# A nanobody against Sulfobacillus 3-hydroxyacyl-CoA dehydrogenase

The target sequence, possibly one domain of the enzyme: MAQEWEGELLTRFQLATFLEAVRLYDEGIANAEDIDIAMRAGAGLPMGPFAWADETGLDVILEQLQQLTRAGNPNFAPPESLTDKVARGQLGNKSKRGYLRH

The starting nanobody: EVQLVESGGGLVQPGGSLRLSCAASRFTSDPYKMYWVRQAPGKGLEWVSEINLRVNTIKYPDSVKGRFTISRDNAKNTLYLQMNSLRPEDTAVYYCAAVVRISVGGGTSYSAYRGQGTLVTVSS

Modelled complex:
Amino acid sequence: MAQEWEGELLTRFQLATFLEAVRLYDEGIANAEDIDIAMRAGAGLPMGPFAWADETGLDVILEQLQQLTRAGNPNFAPPESLTDKVARGQLGNKSKRGYLRH
Amino acid sequence: EVQLVESGGGLVQPGGSLRLSCAASRFTSDPYKMYWVRQAPGKGLEWVSEINLRVNTIKYPDSVKGRFTISRDNAKNTLYLQMNSLRPEDTAVYYCAAVVRISVGGGTSYSAYRGQGTLVTVSS
Repeated sequence: MAQEWEGELLTRFQLATFLEAVRLYDEGIANAEDIDIAMRAGAGLPMGPFAWADETGLDVILEQLQQLTRAGNPNFAPPESLTDKVARGQLGNKSKRGYLRH
Repeated sequence: EVQLVESGGGLVQPGGSLRLSCAASRFTSDPYKMYWVRQAPGKGLEWVSEINLRVNTIKYPDSVKGRFTISRDNAKNTLYLQMNSLRPEDTAVYYCAAVVRISVGGGTSYSAYRGQGTLVTVSS
């Protein structure tokens, strides 16, 4: 019981971090590699948000965001670049194409 | 909810042509982009054409550029893919896909849809 909500908390934290990184990416502020480097260096993360997303699977993340949005959490609404990449089959590490070069 | 139905697949000899159709219905949100993507046996999805409906731009990867043409009949809500000079490597299930803009909590979000696919086999 307690372990299930801990996993949900971690998932929401990872999704929120990723969504902020995607916001910068979609605005054209920096490329995905530079954002990951900055997040690892500045926030001490073992893995940047785009590397995490490509490893997890962009389709999996899209489904998770859609579920949260349908449950009434509009802050988790799927962003443009994620939805676009999933539509064209760029799913991350498993497809050799995602946010990062593979 | 958006529905996408592909048709026009079949068996064709190398060098031949096929025209795929994608009937789109039940759009309740602004259309944004449409794609043709394909999946060869045992392989992942590969996009083969994009049309951006907001700015009327079209893109192709090098593997099909000059051979494939995407087009849309807005009056019929139908997306087309004209495939010429077909090669055995083009054998795949071809899917139509769409990204639509939607409103969520006063902001903008996006949803993706993909049809069931139509099989194209290029073999002699």

The site runs from a target helix bearing Gln66, Thr69 and Arg70, through a proline-rich loop spanning Pro74 to Pro79, into a helix presenting Glu80, Thr83, Asp84, Ala87 and Arg88. The binder's CDR3 lies along the loop, while CDR1 and the framework meet the latter helix. Numbering is sequential along each chain and follows no antibody scheme.

All structures and effects on binding here are computed rather than measured. Each round mutates the baseline, the best design up to that point.

## CDR3 and CDR1 across the helices

Round 1 combines Y32S, S103R and S111E, and predicted binding is greatly enhanced. Binder Ser111 only grazes target Thr83, whereas the longer Glu111 reaches target Gln66 and hydrogen-bonds to it. Ser32 gives up the tyrosine's hydrogen bond to target Glu80, and position 103 makes no lasting contact either way. The Gln66 contact may help, but no mutation can be credited alone. All three enter the baseline.

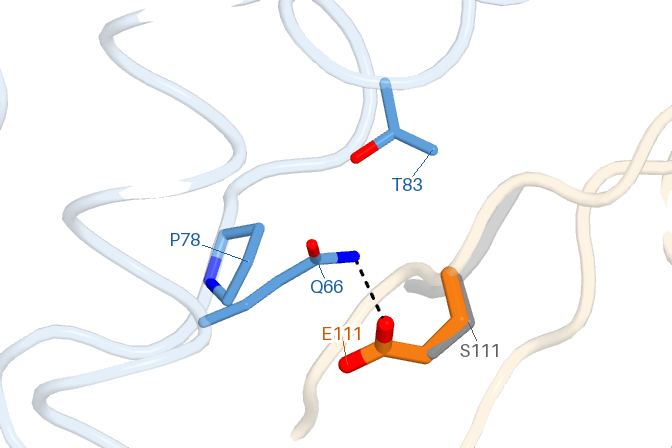
S111E beside target Gln66, Pro78 and Thr83, with the old side chain gray, the new one orange and target residues blue. Dashes in these pictures mark polar contacts in a single prediction; the description keeps to bonds found in a majority of the models.

In round 2, V99A is a large setback for modelled binding. Binder Val99 rests against target Thr83, which alanine scarcely reaches, and the Glu111 hydrogen bond to target Gln66 also disappears. Valine's branched bulk probably helps seat CDR3 on the helix, and it stays.

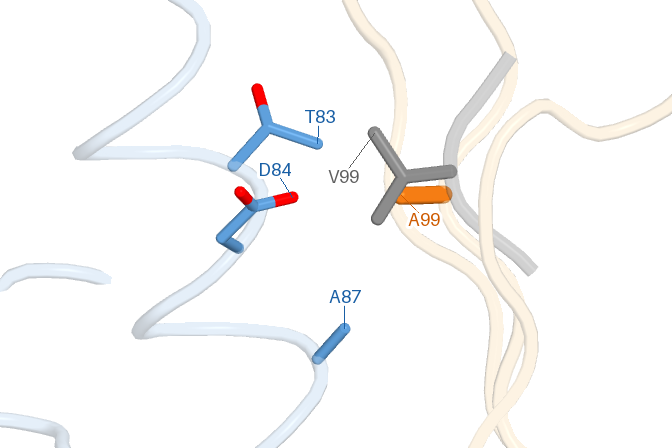
V99A beside target Thr83, Asp84 and Ala87.

Carrying K33Y, T57M and A112L in round 3, the nanobody is predicted to bind far more weakly than the baseline. Binder Lys33 ordinarily forms salt bridges with target Glu80 and Asp84, Ala112 brushes target Thr83 and Ala87, and Thr57 has no stable contact. Lost charge pairing or crowding at 112 could contribute, but the variant cannot be placed reliably. It is dropped.

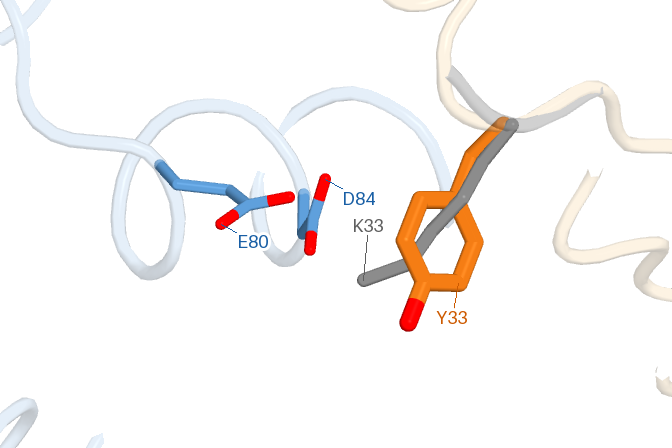
K33Y near target Glu80 and Asp84, with the variant laid onto the baseline's pose.

For round 4, with E50D, Y110V and E111D, the prediction is that binding is sharply down. In the baseline, binder Tyr110 pairs its backbone with target Pro78 and lies against Pro79, Glu80 and Thr83. Binder Glu111 holds target Gln66, and Glu50 skims target Arg88. All three replacements are shorter and may fall out of reach, though the pose is too uncertain to tell. None is kept.

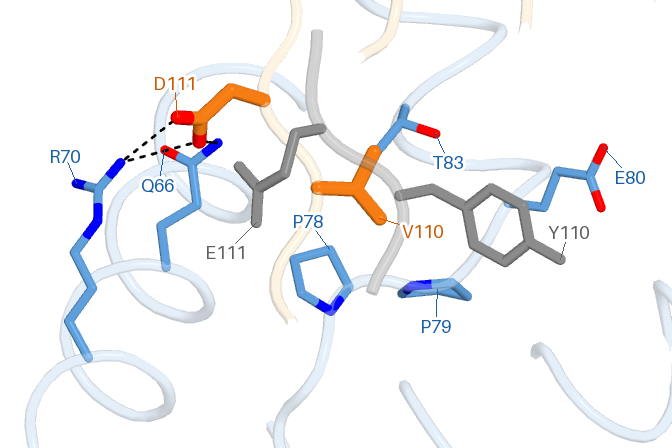
Y110V and E111D with target Gln66, Arg70, Pro78, Pro79, Glu80 and Thr83.

As a result of K33N and V99L in round 5, much predicted affinity is lost. Binder Asn33 lets go of target Glu80 and Asp84, while Leu99 keeps target Thr83 and extends to Asp84. Either the short, neutral asparagine or the differently shaped leucine could be responsible. The baseline stands.

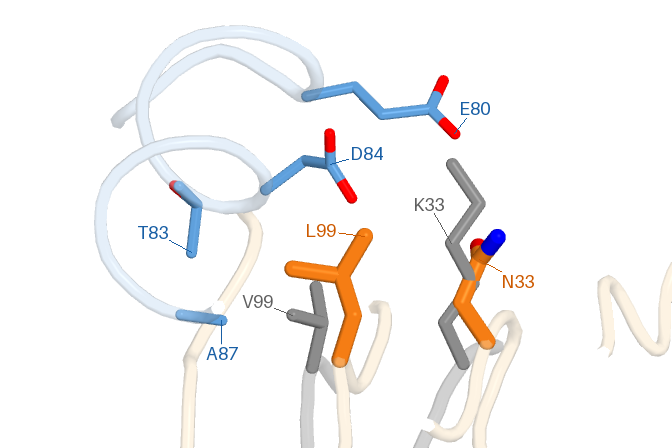
V99L and K33N beside target Glu80, Thr83, Asp84 and Ala87.

## The proline-rich loop and its flanks

Following G107R and S109G in round 6, computed binding is enhanced. Where binder Gly107 has no steady partner, Arg107 lies against target Pro74 and hydrogen-bonds to Asn75, despite the nearby positive charge of target Arg23. Position 109 only brushes target Ala77 and Pro78, before and after. Arginine's long stem and polar tip plausibly suit this loop, although glycine's flexibility may also matter. Both mutations are carried forward.

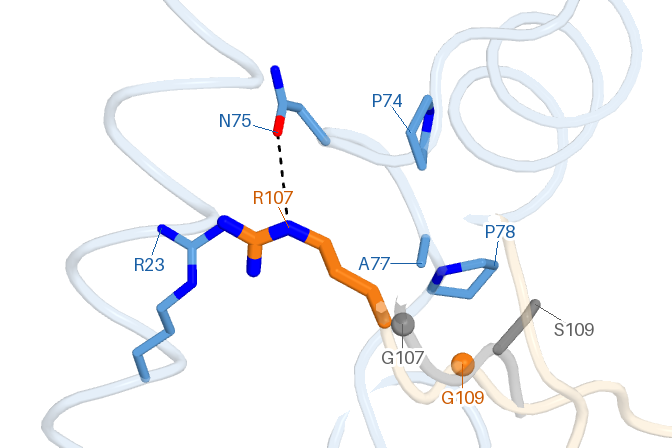
G107R and S109G with target Arg23, Pro74, Asn75, Ala77 and Pro78.

Introduced in round 7, R54N, V104W and Y110I are a major setback for predicted binding. They remove the charge that pairs binder Arg54 with target Glu80, put a bulky ring where Val104 meets target Thr69, Pro74 and Ala77, and take away the Tyr110 ring. With no trustworthy pose, the cause remains open, and the set is discarded.

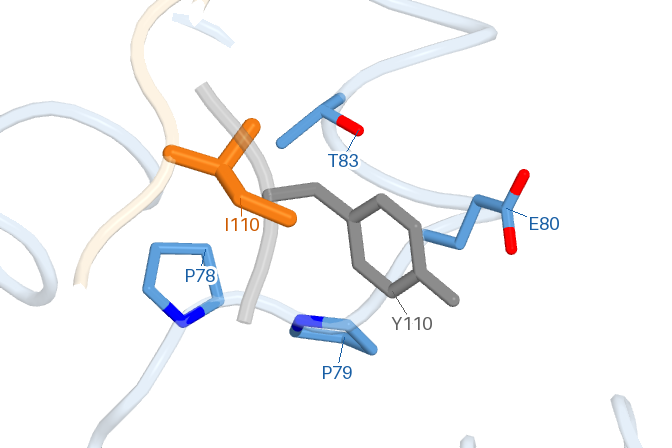
Y110I beside target Pro78, Pro79, Glu80 and Thr83.

With K33Y and R54K in round 8, the nanobody is expected to be a weaker binder than the baseline. Binder Lys54 preserves the salt bridge to target Glu80. Tyr33 trades the lysine's salt bridge with target Asp84 for a hydrogen bond and packing with Glu80. That exchange may be unfavorable, but the mutations are not separated, and neither is kept.

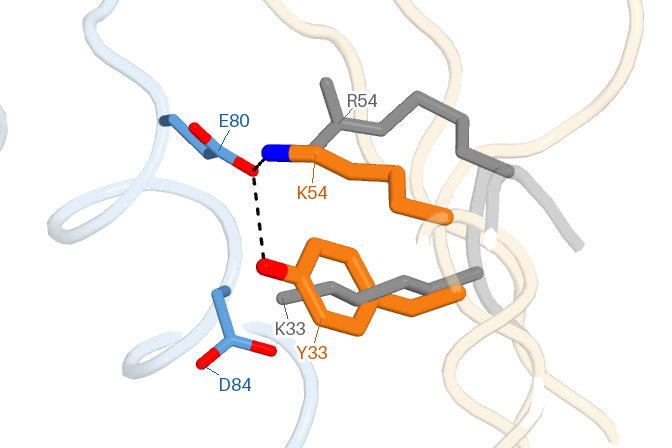
K33Y and R54K beside target Glu80 and Asp84.

The call for R107M and G109F, in round 9, is that modelled binding is far down. Binder Met107 retains target Pro74 but loses the hydrogen bond to Asn75. Phe109 spreads over target Thr69, Arg70, Ala77 and Pro78, while binder Val104 loses its hold on that area. The ring may displace existing packing, so its new contacts need not be a net gain. The baseline is unchanged.

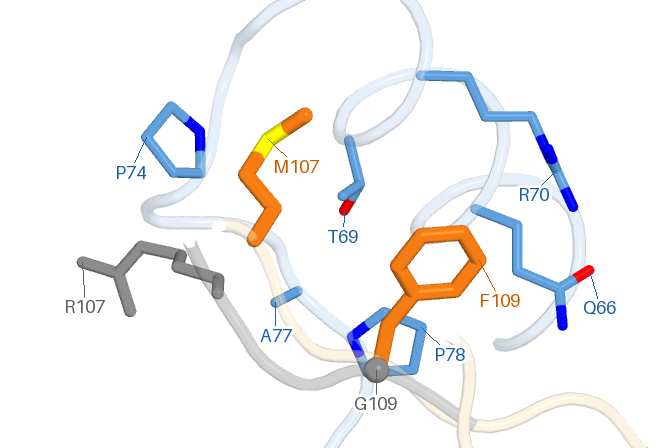
R107M and G109F near target Thr69, Arg70, Pro74, Ala77 and Pro78, with the old binder laid onto the new pose.

Through E111F in round 10, predicted affinity is gained. Binder Glu111 has lacked its hydrogen bond to target Gln66 since round 6 and now only grazes Thr83. Phe111 settles against target Gln66, Thr69, Arg70 and Pro78, whose ring and side-chain carbons probably offer a good seat for an aromatic group. The backbones of binder Tyr110 and Ala112 also gain hydrogen bonds to target Thr83 and Gln66, respectively. Phe111 joins the baseline.

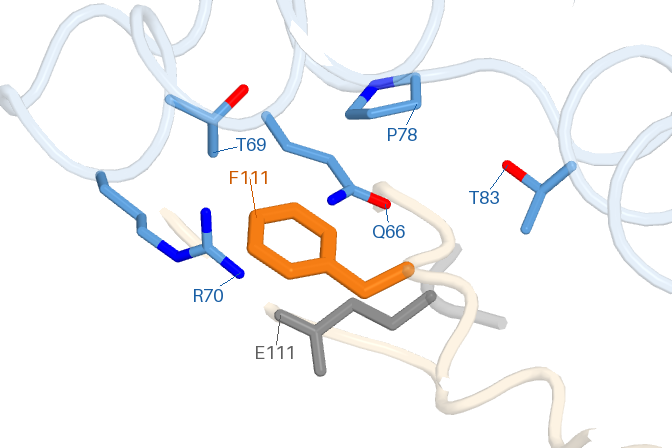
E111F among target Gln66, Thr69, Arg70, Pro78 and Thr83.

## CDR1 and the Asp84 helix

After S32P, K33M and A112E in round 11, computed binding is greatly reduced. In the baseline, binder Ser32 has no stable contact, Lys33 pairs with target Asp84, and the Ala112 backbone bonds to target Gln66. Proline could strain CDR1, or glutamate could fit poorly at 112, but no dependable pose emerges to check either idea. The variant is set aside.

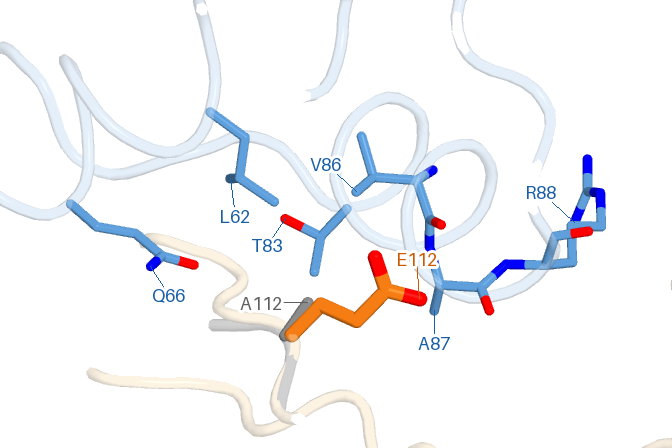
A112E near target Leu62, Gln66, Thr83, Val86, Ala87 and Arg88, with the variant laid onto the baseline's pose.

In round 12, Y35G and R107L are a severe setback for modelled binding. Binder Tyr35 leans on target Ala87 and Arg88 and hydrogen-bonds to the latter, all of which glycine forfeits. Leu107 still touches target Pro74 but has no polar tip for Asn75. Both losses may count, and neither mutation is retained.

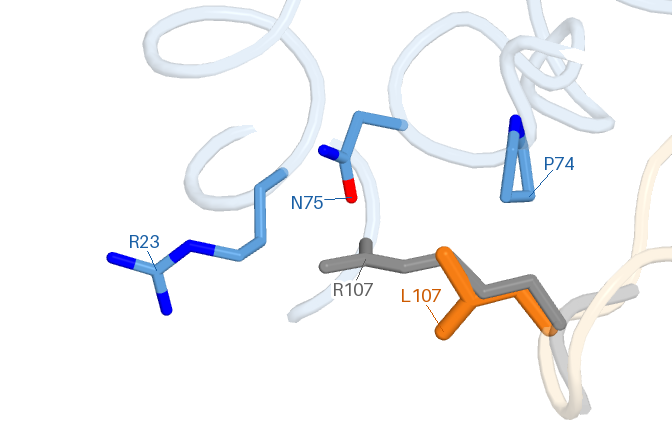
R107L beside target Arg23, Pro74 and Asn75.

Carrying P31T and K33M in round 13, the nanobody is predicted to bind about as well as the baseline, which stays. Binder position 31 has no steady contact in either form, and Met33 merely grazes target Asp84. The lysine's salt bridge therefore looks dispensable here, which suggests that round 11's loss owes more to S32P or A112E.

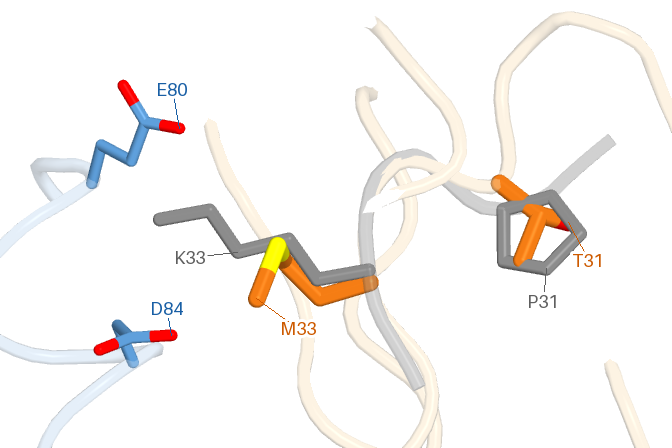
K33M and P31T with target Glu80 and Asp84.

## Side chains in and around the contact surface

For Y110G in round 14, predicted binding is steeply down. Binder Gly110 keeps the backbone hydrogen bond to target Pro78 but loses contact with Glu80 and Thr83, and binder Arg107 loses its bond to target Asn75. This single mutation argues that backbone pairing is not enough and that the ring helps anchor CDR3. Tyr110 stays.

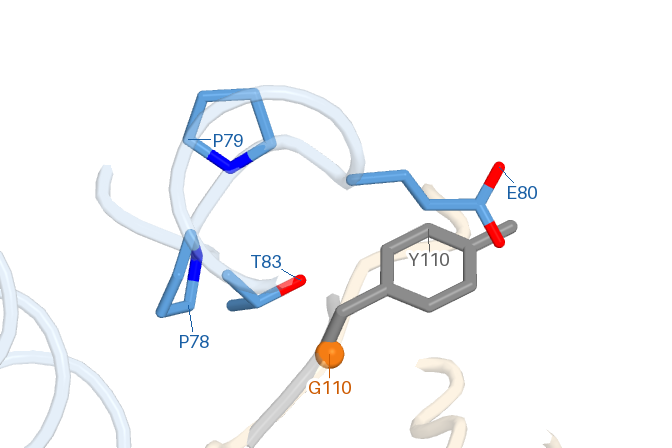
Y110G beside target Pro78, Pro79, Glu80 and Thr83.

As a result of M34L in round 15, computed affinity is essentially neither gained nor lost. Neither side chain steadily touches the target, consistent with a conservative swap away from the contact surface. The baseline keeps Met34.

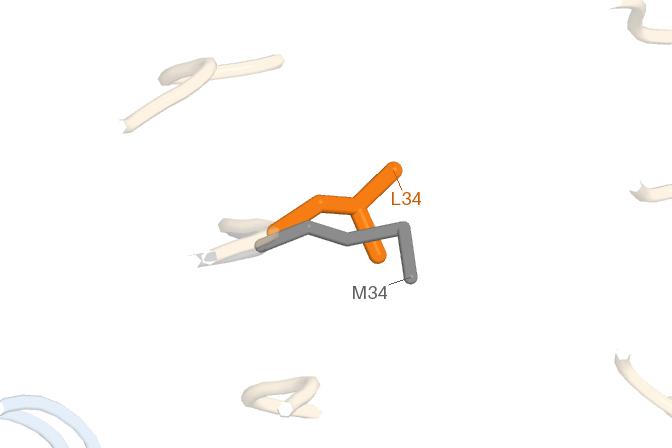
M34L, with no target residue close enough to draw.

Following V104M in round 16, predicted binding is about unaltered. Binder Val104 touches target Thr69 and Pro74, whereas methionine keeps only Thr69. Binder Arg107 gains packing against target Asn75, which may compensate. Valine is retained.

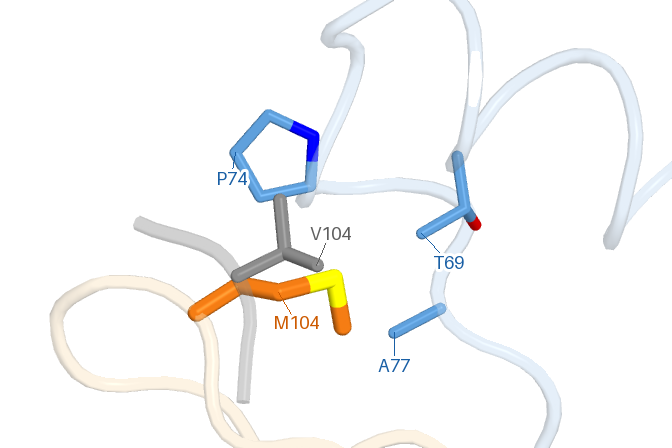
V104M beside target Thr69, Pro74 and Ala77.

## The whole interface

The best design comes from round 10. It carries Y32S, S103R, G107R, S109G and S111F relative to the start, and is predicted to bind far better, with a confidently modelled interface.

Its sequence: EVQLVESGGGLVQPGGSLRLSCAASRFTSDPSKMYWVRQAPGKGLEWVSEINLRVNTIKYPDSVKGRFTISRDNAKNTLYLQMNSLRPEDTAVYYCAAVVRIRVGGRTGYFAYRGQGTLVTVSS

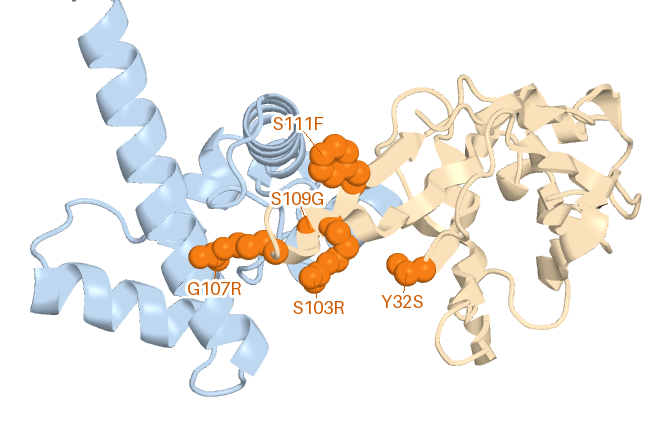
The final complex, with the target pale blue, the binder pale orange and side chains that differ from the start as orange spheres.

The predictions favor a binder with neighboring aromatics in CDR3: Tyr110 against target Glu80 and Thr83, and Phe111 between the Gln66 helix and Pro78. They also favor valine at 99 against target Thr83. Less directly, combined mutations support a long, hydrogen-bonding arginine at 107 for target Pro74 and Asn75, and tyrosine at 35 for target Ala87 and Arg88, alongside the framework's Val37 and Trp47. Binder Lys33 and Arg54 complement the target's acidic Asp84 and Glu80, although methionine appears tolerated at 33.

The clearest things to avoid are stripping the ring from binder position 110 and shrinking 99. Bulk at 109, a large or charged residue at 112, and tyrosine or asparagine at 33 also accompany weaker predicted binding, but each is seen only alongside other mutations.